Target, a DUF4268 domain-containing protein from Sorangium cellulosum (possibly a single domain of it): MKGEAYRRYFQVLIDELRDKHRPTGIRAALPQNWHSFQSGIAGVSYGSSFALGGRVRAEVYIDFGEADRNEAVFDRLYVQRSEIEASFGGPLEWERLDDRRACRIAAYRAGAIQDADTRLQEIRARAIERLLKLRTVFGSLLQRELRGQDGQPVPSL

Starting design, a 91-residue helical minibinder: MRLSEEERIELAADLAEELFRRSGRSSNAALRRLRDQVAELMVAGGVSANEAYAFLDHFGENAPKDPEAQRRLFRAQLRALARAAREARRR

Backbone model:
Amino acid sequence: MKGEAYRRYFQVLIDELRDKHRPTGIRAALPQNWHSFQSGIAGVSYGSSFALGGRVRAEVYIDFGEADRNEAVFDRLYVQRSEIEASFGGPLEWERLDDRRACRIAAYRAGAIQDADTRLQEIRARAIERLLKLRTVFGSLLQRELRGQDGQPVPSL
Amino acid sequence: MRLSEEERIELAADLAEELFRRSGRSSNAALRRLRDQVAELMVAGGVSANEAYAFLDHFGENAPKDPEAQRRLFRAQLRALARAAREARRR
Repeated sequence: MKGEAYRRYFQVLIDELRDKHRPTGIRAALPQNWHSFQSGIAGVSYGSSFALGGRVRAEVYIDFGEADRNEAVFDRLYVQRSEIEASFGGPLEWERLDDRRACRIAAYRAGAIQDADTRLQEIRARAIERLLKLRTVFGSLLQRELRGQDGQPVPSL
Repeated sequence: MRLSEEERIELAADLAEELFRRSGRSSNAALRRLRDQVAELMVAGGVSANEAYAFLDHFGENAPKDPEAQRRLFRAQLRALARAAREARRR
């Protein structure tokens, strides 16, 4: 059953992140195709998802509770995309998601939950590497973009 | 009159099926309104607003095409999410 396979996959991912990188606010894995991690900034999370078309992504997910606010922050990041992608070390998919409230910036690779265990291990290791790189690149950048509203990192809950 | 937890989950699954069926076929505003309706039901069941919207986005991207399978999976995942959300509030 796909749900249990997702839970097992993400629980290993969570355990490695917890053991090596002290993230805050990590919830236990659920039987679902995605998992999210708090960024320390209210309204911003990092996460990994299995997506349609046999793709897996690592993402920055932007949701301050209002579509217009999310899109404004996204658009300010987007005008800096060349510098951001240079820092990230490659291209990112800039997904404004106009039919939804949130916005997303993501790095994709091929993969599906039905892949062999050895391939899932490779997919998971890459997802961890990408999540950590996203945190490095976007962490201080987002704090600067939001300075003057809440300039201090918020402890995870 | 309040809906029971099971009635709320069934209604959320019905509306979510409509949302996923209409994706790519309706205006952005119409799809956002339908998401709002489903999210409101999920929030009434104890899920935070941000978790509700994230759930709909991420579930929809891998939703089964068969409607019965989709509804079954949606309900199971929503129950798990709601349970986890309630337990987190007991800290």

The site on the target combines a sheet with its neighbouring loops. The strands present aromatic Trp34 and Tyr61 along with Arg57, Glu59 and Arg104. One loop carries Arg27, Leu30, Pro31, Gln32 and Asn33, while another carries the charged run Asp98, Asp99, Arg100 and Arg101, near Glu71 on a helix. The binder faces this surface with helices 2, 3 and 4. Every structure and outcome described here is computed rather than measured. Each step mutates the reference, meaning the best design so far, and is compared with it.

Predicted binding strength for the A88H variant seems about level with the reference. Binder Ala88, on helix 4, only grazes target Arg27, and histidine finds no lasting partner. Binder Asn62 loses its packing on target Ala51, at no evident cost. Position 88 appears peripheral, and the starting design remains the reference.

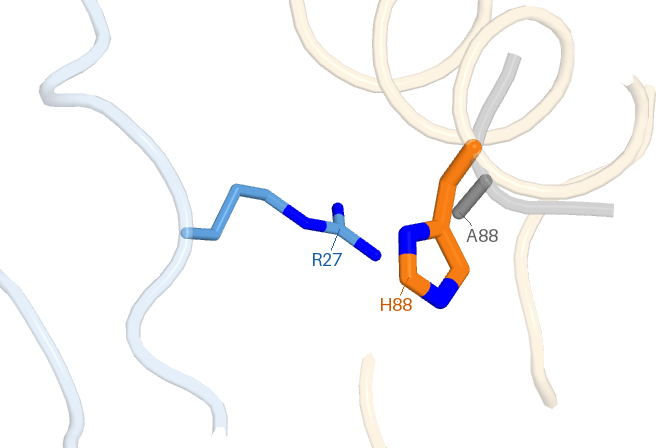
A88H near target Arg27, with the old side chain in gray, the new one in orange and target residues in blue. The close-ups each come from a single predicted structure, whose polar contacts are dashed; the description keeps to bonds found in a majority of the models.

Given L81F, the model would expect diminished binding. Leu81, on binder helix 4, lightly brushes target Arg27 and Leu30, and the larger phenylalanine settles against nothing. Binder Asp57 gains packing on target Tyr61, but binder Asn50 and Asn62 lose hydrogen bonds to the target backbone, and Asn62 leaves target Ala51. In this background the ring may disturb the fit without adding a contact, and it is not kept.

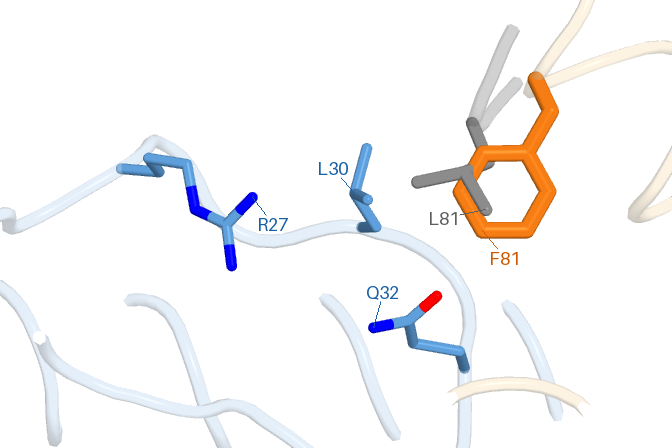
L81F with target Arg27, Leu30 and Gln32.

As a result of L31E, predicted affinity decreases sharply. Leu31, on binder helix 2, packs against target Asp99, whereas the variant cannot be placed reliably on the target. A carboxylate here would sit beside an acidic stretch of loop, so repulsion is a likely cause. Leucine stays.

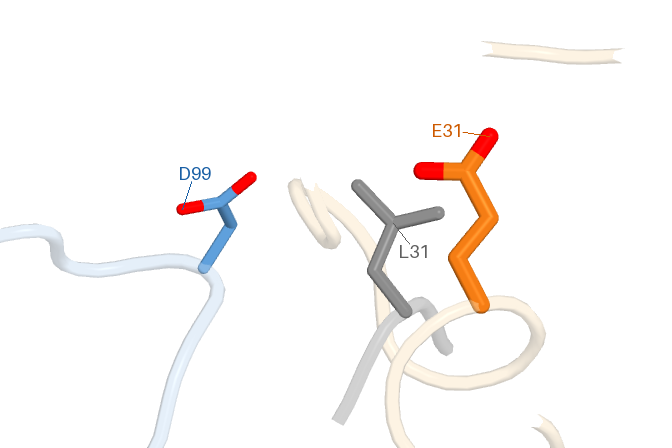
L31E, laid onto the reference pose, beside target Asp99.

Computed binding strength for the E61Q variant seems far lower than for the reference. Glu61, on binder helix 3, forms salt bridges with target Arg57, Arg100 and Arg104. With glutamine, no convincing complex emerges. The amide is almost the same size but neutral, which suggests that this arginine cluster needs a negative charge. The mutation is dropped.

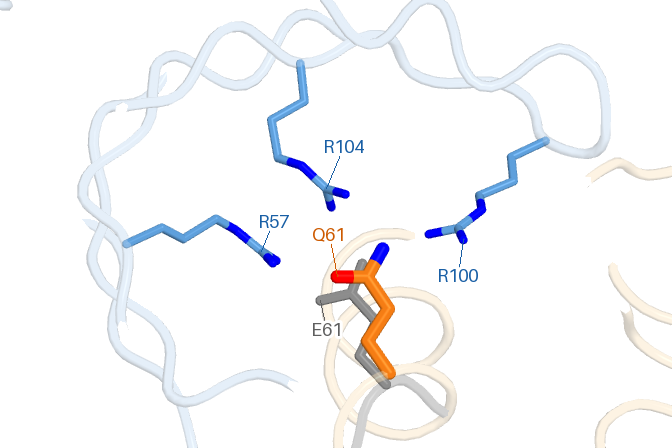
E61Q, laid onto the reference pose, among target Arg57, Arg100 and Arg104.

Given E61D, the model would expect improved binding. Aspartate keeps the salt bridges to target Arg57, Arg100 and Arg104 and adds a backbone-to-backbone hydrogen bond with target Leu52. Binder Asp57 gains packing on target Tyr61, although binder Ala54 leaves target Trp34, and binder Asn50 and Asn62 lose their bonds to the backbone of target Asp63 and Phe50, respectively. The shorter acid plausibly lets the binder backbone approach more closely while preserving the charge. This variant becomes the reference.

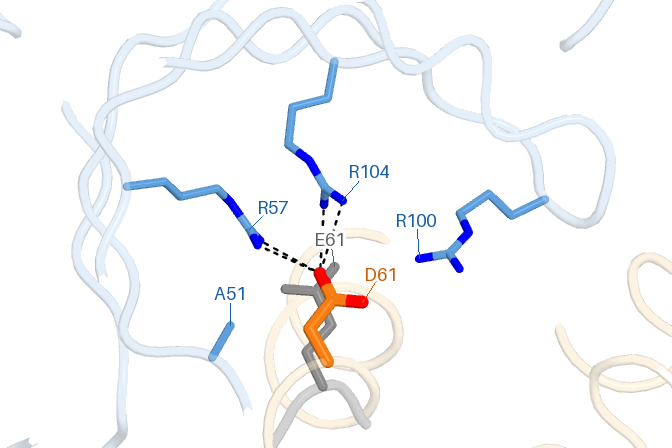
E61D with target Ala51, Arg57, Arg100 and Arg104.

As a result of N62T, modelled affinity decreases. In the new reference, Asn62 of binder helix 3 hydrogen-bonds to target Tyr6 and the Leu52 backbone, and rests on Asn33, Phe50 and Ala51. Threonine bonds to Asn33 instead and still touches Ala51, but gives up Tyr6, Phe50 and Leu52. Its short, branched side chain probably cannot match the reach of the amide, and asparagine is retained.

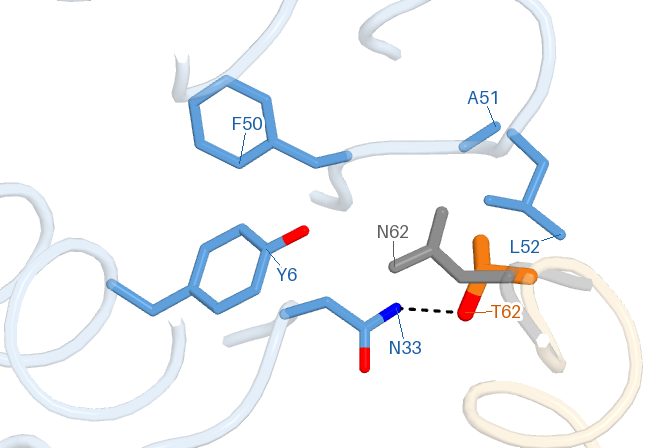
N62T with target Tyr6, Asn33, Phe50, Ala51 and Leu52.

Predicted binding strength for the F55I variant seems much lower than for the reference. Phe55, on binder helix 3, now packs against target Trp34, and with isoleucine the model finds no dependable binding mode. Hydrophobicity alone appears insufficient. The broad ring may be needed to meet the tryptophan or to support the binder's own fold, and it stays.

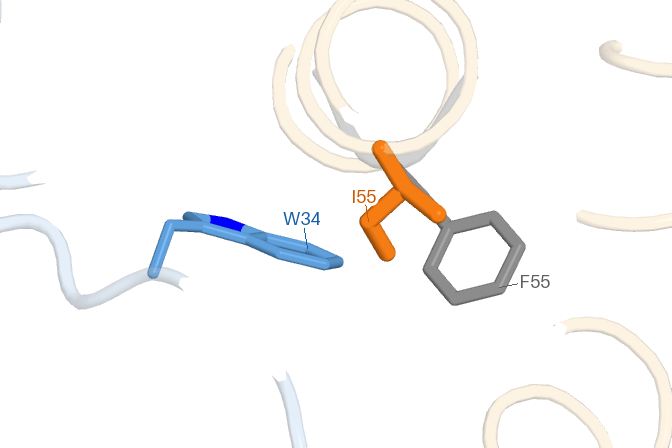
F55I, laid onto the reference pose, beside target Trp34.

Given A80L/L81F, the model would expect improved binding. On binder helix 4, Leu80 packs on target Pro31 as alanine did, but offers more nonpolar surface. Phe81 reaches target Trp34, whereas Leu81 only skimmed Leu30, and binder Asn50 recovers its hydrogen bond to the backbone of target Asp63. Since L81F alone was unfavorable in the starting design, its effect may depend on Leu80, Asp61 or both, and neither new mutation can be credited separately. Both join E61D in the reference.

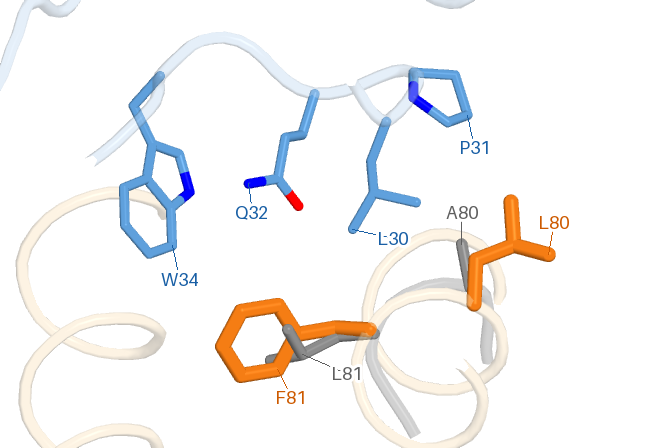
A80L/L81F with target Leu30, Pro31, Gln32 and Trp34.

As a result of R35Y/N50D, computed affinity falls steeply. Arg35, on binder helix 2, makes a salt bridge and a backbone hydrogen bond with target Asp99, while tyrosine keeps only the packing on Arg100. On helix 3, Asp50 turns a hydrogen bond with target Arg101 into a salt bridge, but trades the bond to the Asp63 backbone for a clash of like charges with that residue. The salt bridge from binder Glu51 to target Arg27 also goes, as do contacts from binder Asp57 and Asn62. Either mutation could be responsible, and neither is kept.

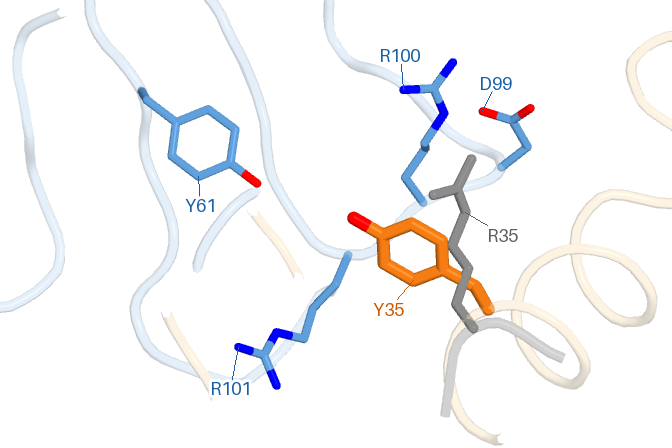
R35Y, from the R35Y/N50D variant, with target Tyr61, Asp99, Arg100 and Arg101.

Modelled binding strength for the R35M variant seems lower than for the reference. Methionine preserves the packing on target Arg100 and removes a positive charge from its vicinity, but cannot form the salt bridge or hydrogen bond with target Asp99. Those interactions apparently outweigh the repulsion, so binder Arg35 remains.

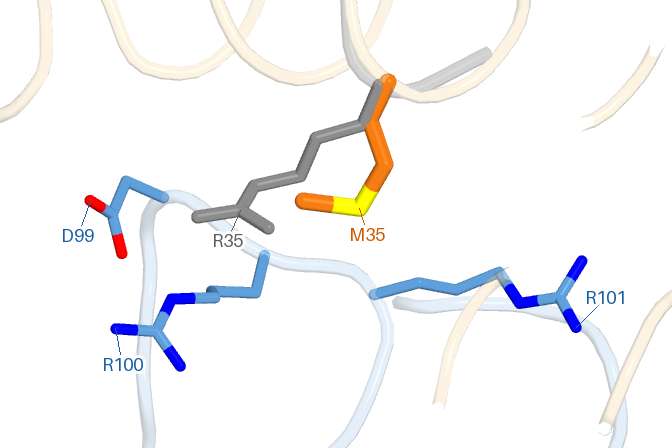
R35M with target Asp99, Arg100 and Arg101.

Given D61E, the model would expect diminished binding. Restoring glutamate keeps the salt bridges to the target's arginine cluster but forfeits the backbone bond with target Leu52. Binder His58 and Asn62 also lose hydrogen bonds to target Asn33 and Tyr6, respectively. The shorter acid is thus preferred with Leu80 and Phe81 present too, probably because it seats this part of helix 3 better. Asp61 stays.

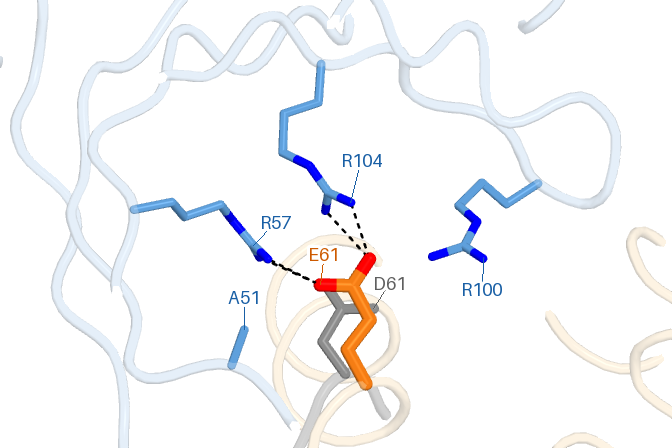
D61E with target Ala51, Arg57, Arg100 and Arg104.

As a result of R32M, predicted affinity drops markedly. Arg32, on binder helix 2, forms a salt bridge with target Glu71, hydrogen-bonds to the backbone of Asp98 and Arg100, and lies against Arg100. The methionine variant yields no trustworthy complex. A long nonpolar side chain could imitate the packing but not the polar network, which likely anchors this helix. The reference is unchanged.

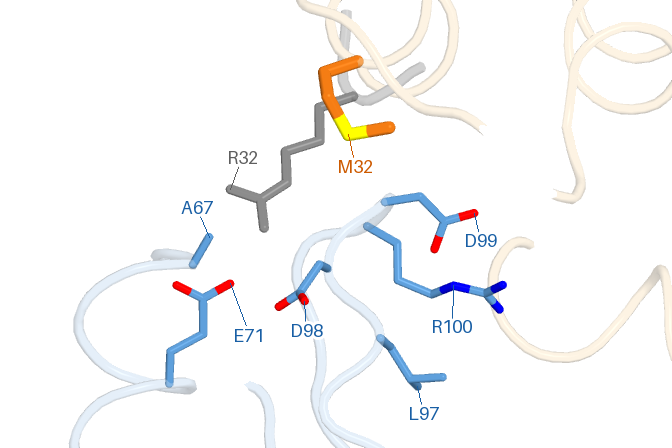
R32M, laid onto the reference pose, with target Glu71 and the loop from Leu97 to Arg100.

Computed binding strength for the R32K/Y53F variant seems far lower than for the reference, and its placement on the target is uncertain. Lysine keeps the charge at binder position 32 but lacks the guanidinium group that can bridge target Glu71 and the loop backbone. On helix 3, phenylalanine removes the hydroxyl of binder Tyr53, which packs on target Arg101. A specific need for arginine would fit R32M as well, but Y53F may contribute. Both mutations are discarded.

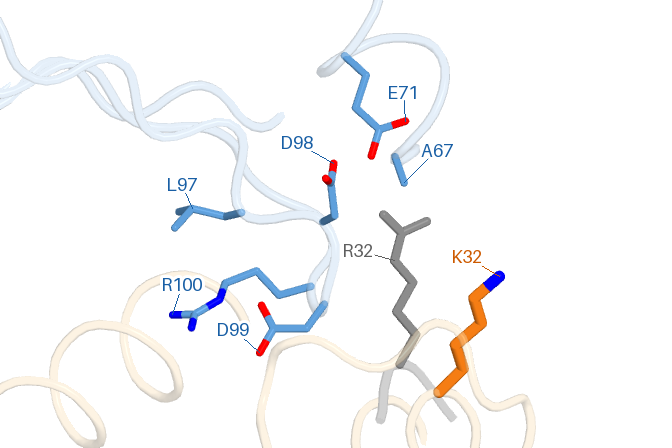
R32K, from the R32K/Y53F variant laid onto the reference pose, with target Glu71, Asp98 and Arg100.

Given F55V/A63G, the model would expect greatly diminished binding, and it settles on no clear arrangement. Valine removes the binder ring that meets target Trp34. Glycine adds flexibility to a binder loop where Ala63 makes only glancing contact with target Leu52. The result echoes F55I, though the share due to glycine is unknown. Neither mutation is carried forward.

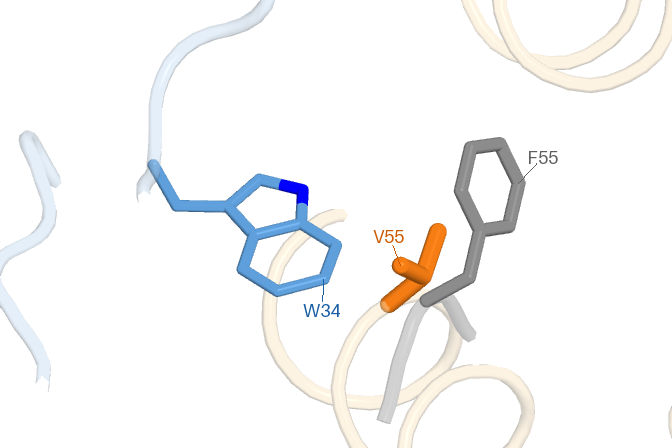
F55V, from the F55V/A63G variant laid onto the reference pose, beside target Trp34.

As a result of N28Y/R35W, modelled affinity decreases sharply, with no well-defined complex. On binder helix 2, Asn28 rests against target Asp98 and Asp99, and Arg35 pairs with Asp99. Bulky aromatics may crowd this loop, and tryptophan lacks the positive charge, as did the other replacements for Arg35. The two effects cannot be separated, and the reference stands.

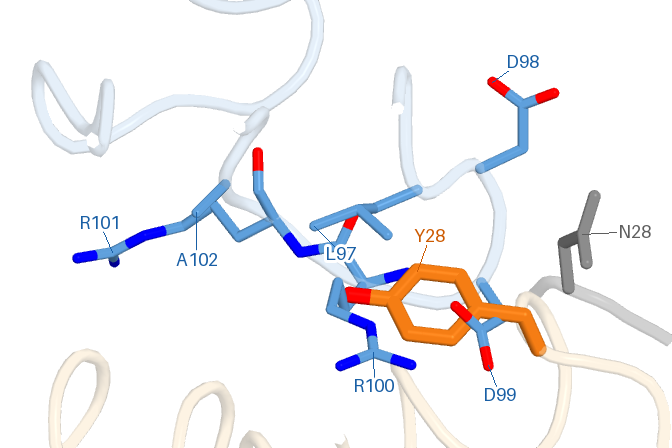
N28Y, from the N28Y/R35W variant laid onto the reference pose, with the target loop from Leu97 to Ala102.

Predicted binding strength for the A54Q variant seems roughly level with the reference. Ala54, on binder helix 3, packs on target Tyr61. Glutamine keeps that contact, reaches Trp34, and makes hydrogen bonds to Ser45 and, through the backbone, to Tyr61. Binder His58 gains packing on target Glu59, while binder Asp57 loses it on target Arg100. The contacts do not explain why these additions bring no clear gain. Alanine is retained.

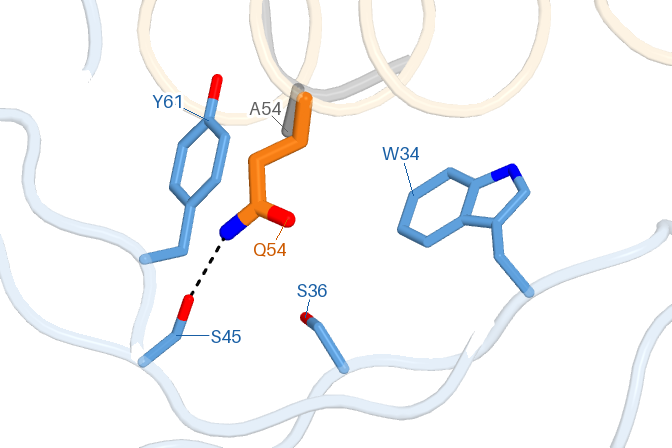
A54Q with target Trp34, Ser36, Ser45 and Tyr61.

Given D57Y, the model would expect severely diminished binding. Asp57, on binder helix 3, hydrogen-bonds to target Tyr61, forms a salt bridge with target Arg100 and packs against both. The tyrosine variant has no credible docked position. Losing the charge and forcing a ring into a close-fitting polar spot are both plausible causes, and aspartate stays.

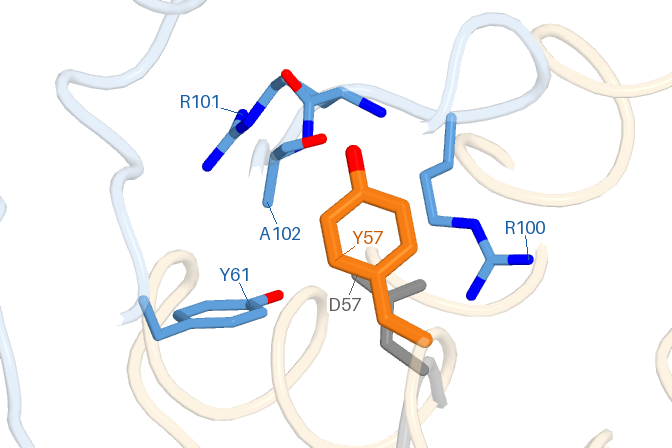
D57Y, laid onto the reference pose, with target Tyr61, Arg100, Arg101 and Ala102.

As a result of L80S/F81K, computed affinity decreases substantially. On binder helix 4, Ser80 no longer holds target Pro31, and Lys81 leaves target Trp34 to brush Leu30 and Gln32. Binder Phe55 and Ala84 lose their packing on target Trp34 and Leu30, respectively, and binder Asn50 loses its bond to the backbone of target Asp63. Together, the polar replacements appear to undo a nonpolar patch, and they are not adopted.

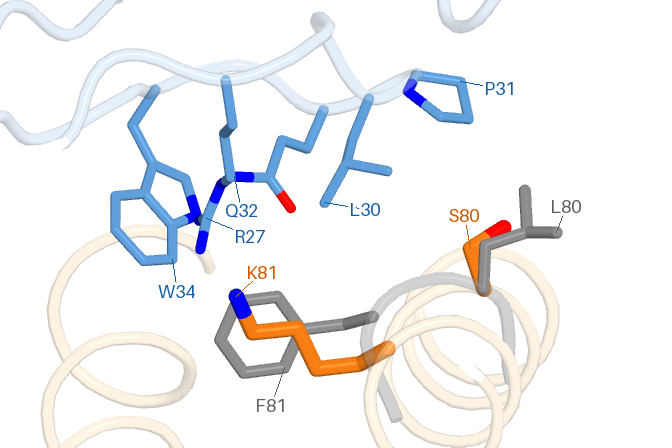
L80S/F81K with target Arg27, Leu30, Pro31, Gln32 and Trp34.

The best design overall is the E61D/A80L/L81F variant, which has a confidently modelled interface and is predicted to bind far better than the starting design.

Its sequence: MRLSEEERIELAADLAEELFRRSGRSSNAALRRLRDQVAELMVAGGVSANEAYAFLDHFGDNAPKDPEAQRRLFRAQLRLFARAAREARRR

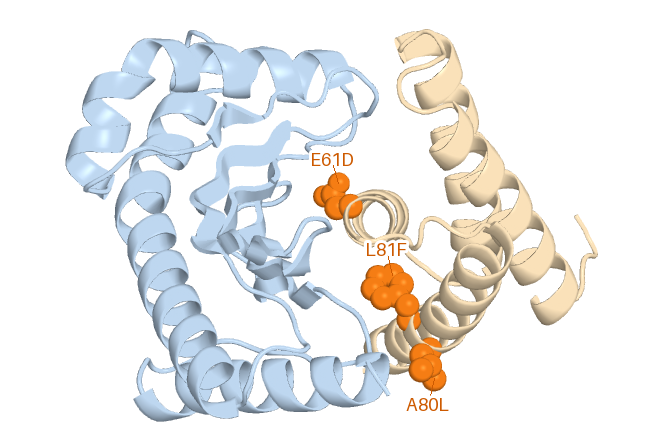
The final complex, with the target in pale blue, the binder in pale orange and the side chains that differ from the start as orange spheres.

Against this target, the predictions favor a binder that matches the charged surface closely and covers the nonpolar patch beside it. Helix 3 needs an acid at position 61, preferably aspartate, facing target Arg57, Arg100 and Arg104. It also does best with Asp57 between target Tyr61 and Arg100, and with Asn62 reaching target Tyr6 and Leu52. On helix 2, the predictions favor Arg32 for target Glu71 and the loop backbone, Arg35 for target Asp99, and uncharged Leu31 beside that aspartate. Binder Phe55 suits target Trp34, and Leu80 and Phe81, taken as a pair alongside Asp61, suit target Pro31 and Trp34.

The predictions disfavor neutralizing the binder's charges at positions 32, 35, 57 and 61, placing an acid at 31, or exchanging the ring at 55 for a branched aliphatic side chain. Paired mutations also caution, less specifically, against lysine at 32, aspartate at 50, a bulky aromatic at 28 and polar residues at 80 and 81. Binder positions 54 and 88 tolerate the replacements tried, without a predicted benefit.